Antibody Fv variants against a polyketide cyclase

The target is a polyketide cyclase from Ectothiorhodospiraceae: MVKTSATAMIRRPTPVVFSFVVDDFVHNYPRWSPEVKSLKPLSEGPLVKGWRGRQMRVDQGRRTTTDFEVVALEPHEHIGFQGVKDPYYIDFWFTAEGDGITRLTFRFELGQLGLAFRPFEKLITHAVQTGVDRVARNLKQLVESETPDPARAPSGEQ

The starting Fv, with VH and VL each numbered sequentially: VH: EVQLVESGAEVKKPGSSVKVSCKASGGTFKFFAISWVRQAPGQGLEWMGRIIPIIGIARYAQKFQGRVTITADESTSTAYMELSSLRSEDTAVYYCARVDLYQPIPALQYWGQGTTVTVSS VL: QSALTQPASVSGSLGQSVTISCTGTSSDVGGLYGVSWYQQHPGKAPNLMIYDTDPLSGVSNRFSGSKSGNTASLTISGLQAEDEADYYCSSLDSNADWVFGGGTKLTVL

Computed backbone of the complex, before any changes:
Amino acid sequence: MVKTSATAMIRRPTPVVFSFVVDDFVHNYPRWSPEVKSLKPLSEGPLVKGWRGRQMRVDQGRRTTTDFEVVALEPHEHIGFQGVKDPYYIDFWFTAEGDGITRLTFRFELGQLGLAFRPFEKLITHAVQTGVDRVARNLKQLVESETPDPARAPSGEQ
Amino acid sequence: EVQLVESGAEVKKPGSSVKVSCKASGGTFKFFAISWVRQAPGQGLEWMGRIIPIIGIARYAQKFQGRVTITADESTSTAYMELSSLRSEDTAVYYCARVDLYQPIPALQYWGQGTTVTVSS
Amino acid sequence: QSALTQPASVSGSLGQSVTISCTGTSSDVGGLYGVSWYQQHPGKAPNLMIYDTDPLSGVSNRFSGSKSGNTASLTISGLQAEDEADYYCSSLDSNADWVFGGGTKLTVL
């Protein structure tokens, strides 16, 4: 089993970070994960539990198309995704740290593989962890550069 | 029913490139570790590199670093190996071989039939 | 980087036993995973015979493997004419890269 996670301290309140990730998901996902070359909603409307999407990814010479589903959604706290036909799980947790700072935790898990996986487990986990770390860094950079910083508002704004 | 079927034989000039395909059937392609192994006439087996489609990451043997590219296309269950800047010593049979990551045996259990590449002036 | 060390050739008479050695390092043959043994007849792809100690399903129990420290061995008992082939050992190293032996030509006398 591959279990990877990364954390980023984003200098924005949780509603701002959550909206960037969840409310604007279809626009923003390919931006924090450039490997996503095509992303199509299969459900209408905003992300809710049961919402499905289809992504085409290109990861270092591998092209895949997969469907995924929102399996958990707690406003401003958590969104979870699961592969429809694939044994992977993705979670974003949003924790308020005070002073307009969000601790974003991004988790990727890949389940059930056979015993032939064991020699490759460290290689696969390392590759996945590198990607997970990059997602966390990309999200911090994008959110902080593209959303207003209420801690830095001009004089006279309250 | 597991098979690996490689593309046909190729005759190439020095300095050119060759791209060999390996179509897999049986099992779940994204959960393979697919290696390319070559064998020059009268010589032994030589590992060139591998791709693991689920993570999209290829690794290459030091000797081939910079000349080999290994890719995979899940929609067609096909892996590719491209070798550039060909020389006469690249004349060999090129095999694809795989480990199925969901199986109990971490060994190259399935092999393609081999693709003969001849590099001559 | 380096190939595993195998004898270039071995020979045995019909009905006898032969052993082919494969010497590597603690990072491959001496590592956590069993050594693979492949048989190759002329003009054919390699065929996986053994992982670790036991032949794969459909492979004769005349073939067996063993390992001590950084040296693995393939033993073929009751030699038959069709056993005449090239034999390769292979192991995963610490980077999960395959390392092959140089190959051993088995001649059945």

All structures and binding effects here are computed predictions, not measurements.

1. With VH F31→Q/P53→R, the Fv is predicted to bind less tightly than the starting design. The mutations put polar side chains in place of a CDR-H1 aromatic and a CDR-H2 proline. Neither design can be placed reliably on the target, so contacts offer no explanation, and we keep the start.

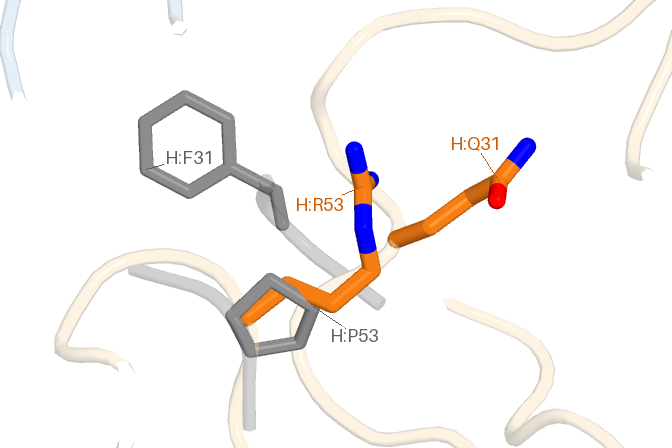
VH F31→Q/P53→R, with the old binder laid onto the new pose, old side chains gray and new ones orange; target residues, elsewhere blue, are too distant to draw. Here and below, any dashes link polar atoms that lie close in one sampled model; only those that persist from model to model count as bonds in the text.

2. VH Y102→T with VL Y33→E improves predicted binding, and both carry forward. The Fv now has a defined pose: VH T102 grazes target Q112, L113 and G114, while VL E33 rests against target P119. A small polar residue may suit that target loop better than tyrosine, though this round cannot separate the two mutations.

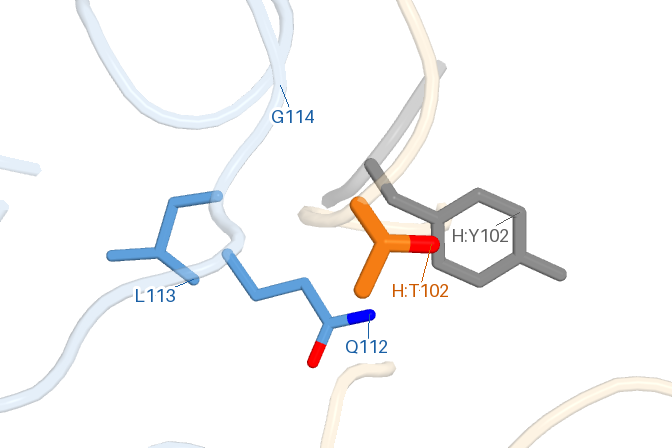
VH Y102→T beside target Q112, L113 and G114.

3. Following VH L101→F and VL L92→I, the Fv is expected to bind more tightly, making this the best design so far. VH 101 keeps its backbone hydrogen bond to target G114, and the ring extends its hydrophobic contact from target F120 to F117 and I124. VL 92 lies against target P119 and F120 as before. Elsewhere, VH V99 meets target A116, VL L32 meets target R118, and VL E33 forms a salt bridge with that arginine. Any of these could contribute.

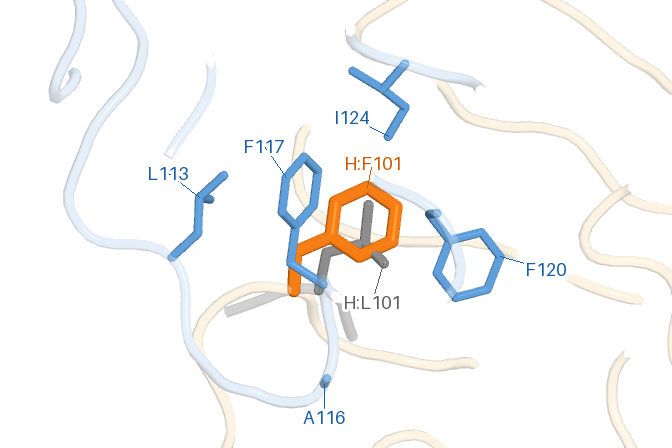
VH L101→F among target F117, F120 and I124.

4. For VH Q103→E/P104→K, predicted binding suffers badly, and the pair is dropped. VH Q103 makes backbone hydrogen bonds to target L115 and A116, whereas E103 only brushes target G114. VH 104 is marginal as either residue. Other contacts rearrange too, but losing the backbone pairing is a plausible cause.

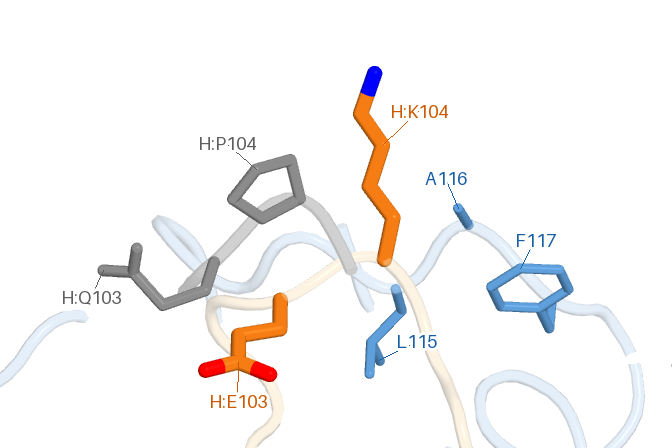
VH Q103→E/P104→K with target L115, A116 and F117.

5. The VH P53→I/P104→K variant shows reduced binding in the model, so the round 3 design stands. VH I53 keeps the backbone hydrogen bond to target R62 but loses proline's packing there, and VH K104 gives up the light touch on target L115 and A116. VH V99 also leaves target A116. New CDR-H2 contacts with target Q60, G61 and L123 apparently do not compensate.

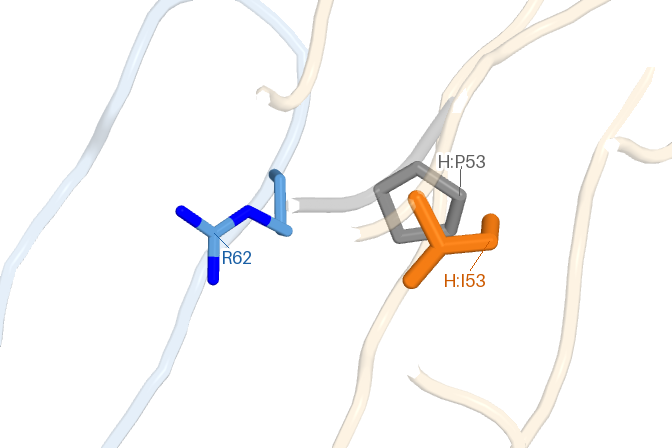
VH P53→I next to target R62.

6. With VH F101→N/Q103→Y, the Fv is predicted to bind far less tightly, and we discard it. The pose becomes uncertain, so only the old contacts can guide us. VH F101 sits among target F117, F120 and I124, a greasy patch that probably suits asparagine poorly. Tyrosine may also disturb the pairing of VH 103 with the target backbone.

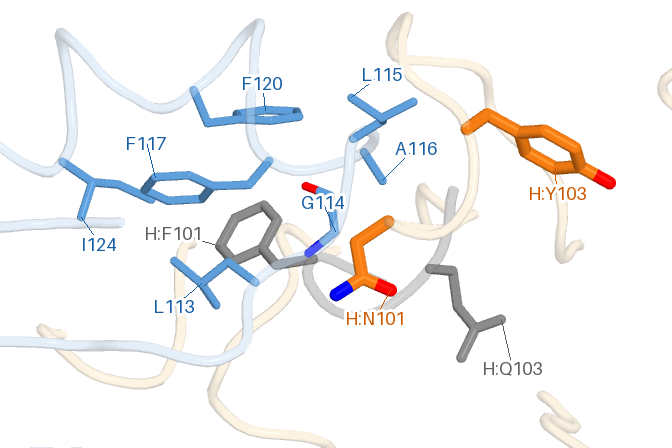
VH F101→N/Q103→Y laid onto the earlier design's pose, with target L113 to F117, F120 and I124.

7. VH I57→N/T102→L severely impairs computed binding and is not kept. The original residues make only glancing contacts, VH I57 with target Q60 and A127, and VH T102 with target G114, yet the variant has no reliable placement. Leucine may be too bulky at VH 102, as tyrosine may have been, but the contacts do not settle it.

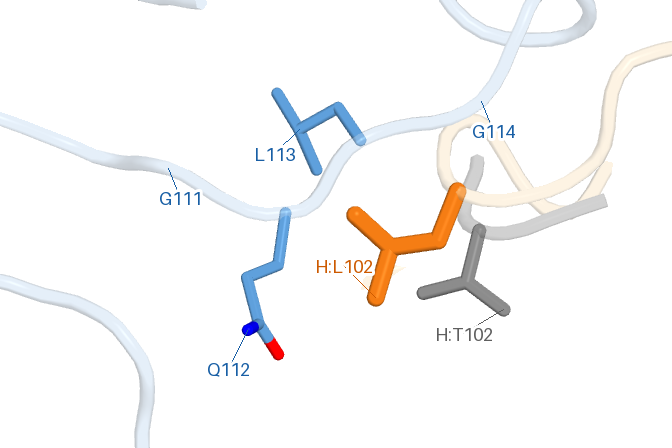
VH T102→L laid onto the earlier design's pose, beside target G111 to G114.

8. Following VL Y51→F/I92→V, the Fv is expected to bind far less tightly, so we stay with round 3. Phenylalanine lacks the hydroxyl with which framework VL Y51 presumably makes its hydrogen bond to target R118, and valine offers less surface to target P119 and F120. Either deletion, though only one heavy atom, could explain why the pose is no longer defined.

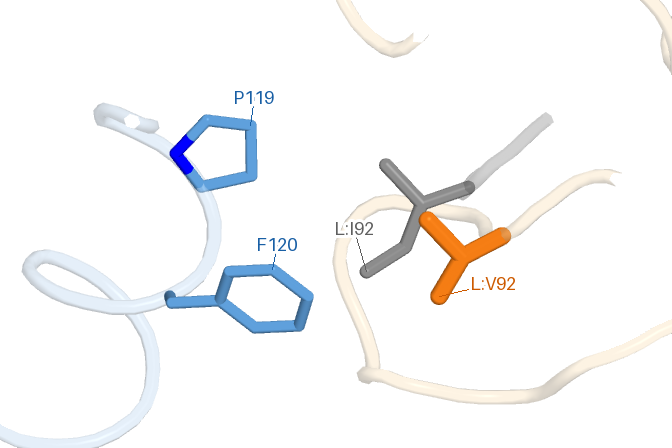
VL I92→V with target P119 and F120.

9. For VH K30→I/P104→D, predicted binding is essentially unaffected, and neither mutation is adopted. VH 30 loses its salt bridge to target D86 but still touches it and adds target T64. VH D104 turns a faint contact with target L115 into packing and a hydrogen bond to its backbone. The loss and gain may cancel.

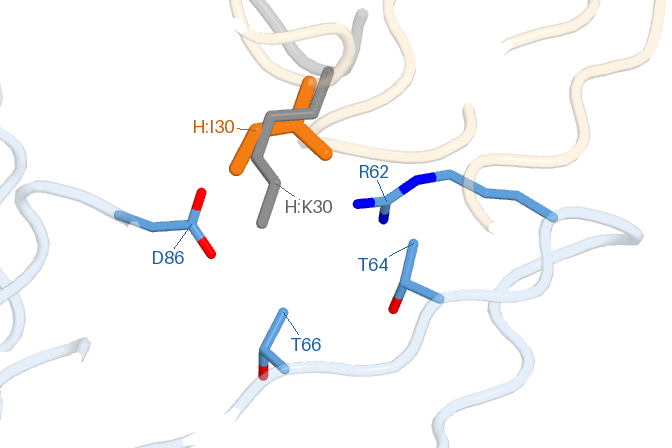
VH K30→I near target R62, T64, T66 and D86.

10. The VH I54→D/V99→F variant shows greatly reduced binding in the model and is set aside. In the best design so far, VH I54 leans on target L110 and hydrogen-bonds through its backbone to target R62, while VH V99 fits against target A116 and F120. The variant cannot be placed with confidence. I suspect a charge beside leucine, a ring crowding the helix, or both.

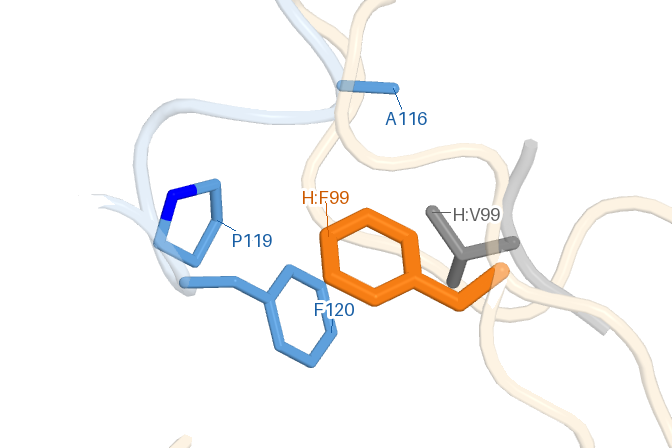
VH V99→F laid onto the earlier design's pose, with target A116, P119 and F120.

11. With VH R50→L/I54→N, the Fv is predicted to bind less tightly, and round 3 still stands. VH 50 is peripheral either way. VH N54 hydrogen-bonds to target R62 but gives up target L110. The pose shifts: VH F31 reaches target F117 and I124, while the VH K30 salt bridge and the packing of VH A33 on target F120 disappear. Together with round 10, this suggests VH 54 prefers a hydrophobe, although neither round isolates it.

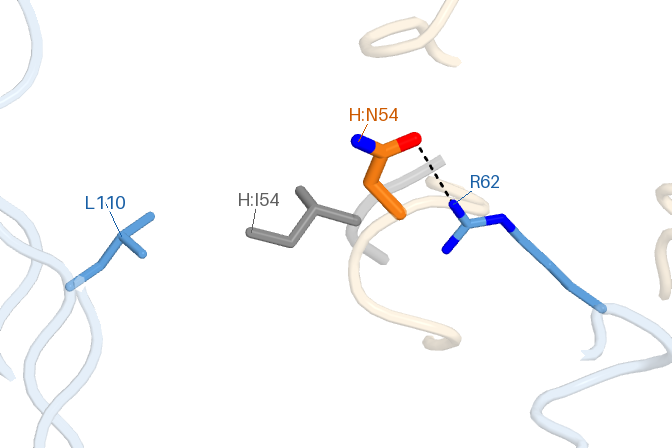
VH I54→N with target R62 and L110.

12. VH G56→N/F101→L/P104→K with VL E33→Y improves predicted binding and gives the best design so far. Where glycine made little contact, VH N56 hydrogen-bonds to the backbone of target Q60 and lies against R62. VH K104 now rests on target L115. The other two mutations restore starting residues: VL Y33 replaces the salt bridge to target R118 with packing and a hydrogen bond to its backbone, and VH L101 keeps target G114 and F120 but releases F117 and I124. So neither that salt bridge nor the VH 101 ring seems essential, and VH K104, present in two poorer variants, is acceptable in this company.

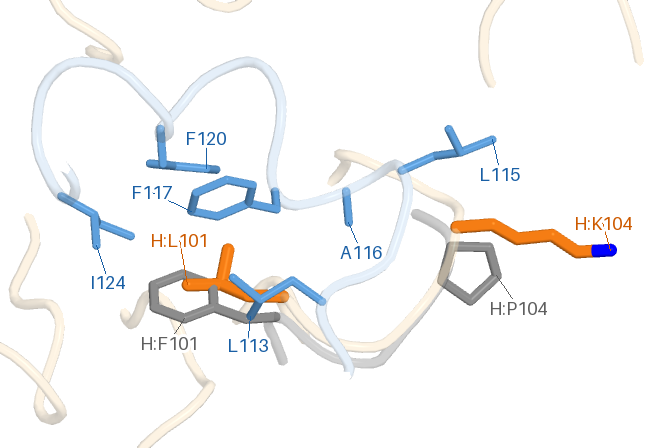
VH F101→L/P104→K with target L115, F117, F120 and I124.

13. Following VH P53→I/Q103→E, the Fv is expected to bind more tightly, and both carry forward. VH I53 loses the backbone hydrogen bond to target R62, while VH E103 preserves the pairing with target L115 and A116 that broke in round 4. VH L101 gains target F117, and VH R50 loses its packing against target F120. These contacts do not clearly explain the gain. Both mutations appeared in poorer variants earlier, so their effects probably depend on the surrounding sequence.

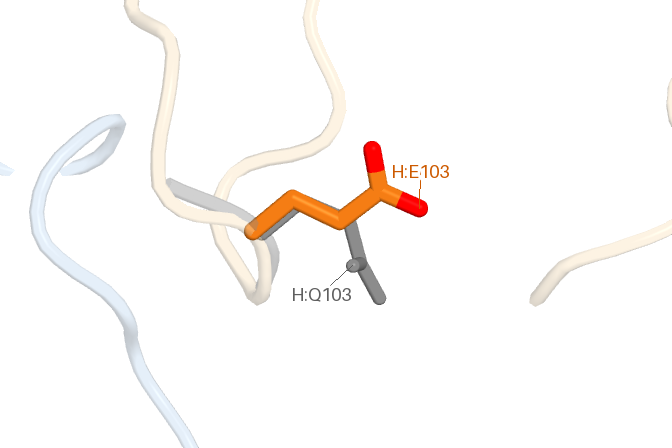
VH Q103→E, with no target residue close enough to draw.

14. For VH I57→Q with VL L32→E/I92→L/W98→Y, predicted binding suffers, and we keep round 13. VH Q57, VL E32 and VL Y98 only skim the target. The clearest change is that VL L92 retains target P119 but loses F120. Isoleucine may fit better here, although leucine reached both in the round 2 design and the other mutations could share the blame.

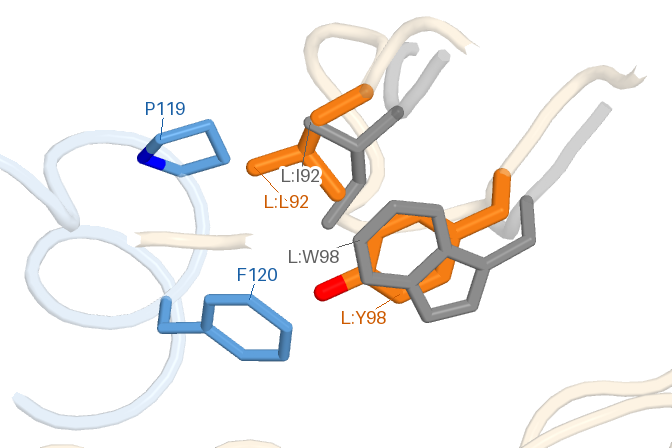
VL I92→L/W98→Y with target P119 and F120.

15. The variant with VH I105→T and VL Y33→I shows about unchanged binding in the model and is not adopted. VH 105 hardly reaches target A116 as either residue. VL I33 keeps the contact with target P119 but loses tyrosine's hydrogen bond and packing with R118, suggesting that those interactions are dispensable.

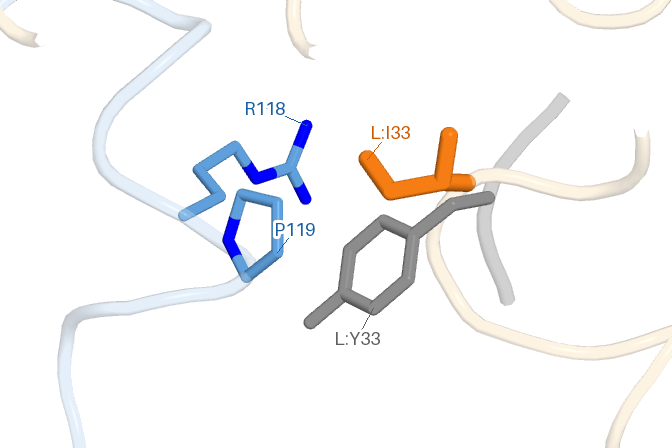
VL Y33→I beside target R118 and P119.

The best design overall comes from round 13: VH: EVQLVESGAEVKKPGSSVKVSCKASGGTFKFFAISWVRQAPGQGLEWMGRIIIIINIARYAQKFQGRVTITADESTSTAYMELSSLRSEDTAVYYCARVDLTEKIPALQYWGQGTTVTVSS VL: QSALTQPASVSGSLGQSVTISCTGTSSDVGGLYGVSWYQQHPGKAPNLMIYDTDPLSGVSNRFSGSKSGNTASLTISGLQAEDEADYYCSSIDSNADWVFGGGTKLTVL

It has a confidently modelled interface and is predicted to bind far better than the start, from which it differs by VH P53→I/G56→N/Y102→T/Q103→E/P104→K and VL L92→I.

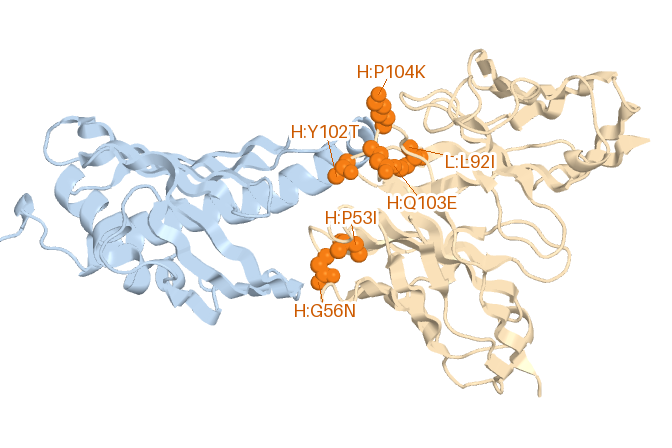
The final complex, with the target pale blue, the Fv pale orange and side chains that differ from the start as orange spheres.

The predictions favor hydrophobic cover for the target's helical surface around P119, F120 and I124. That means compact side chains at VH A33 and V99, isoleucines at VH 52, VH 55 and VL 92, and leucine or phenylalanine at VH 101, helped by VH P106 and VL A96. VL 33 can meet target P119 with either tyrosine or isoleucine.

They also favor a CDR-H3 whose backbone, at VH 101 and 103, pairs with target G114 to A116, with a small threonine between them. Nearby, VH F31 and I54 supply nonpolar surface for target L110. Polar contacts complete the site: VH N56 with target Q60, VH E74 with target R62, and the apparently replaceable VH K30 with target D86.

The changes to avoid are polar residues at VH 54, 57 or 101, added bulk at VH 99 or 102, and trimming VL Y51 or I92. Each was tested only alongside other mutations, so these cautions are inferences, and a mutation disfavored in one background may be acceptable in another.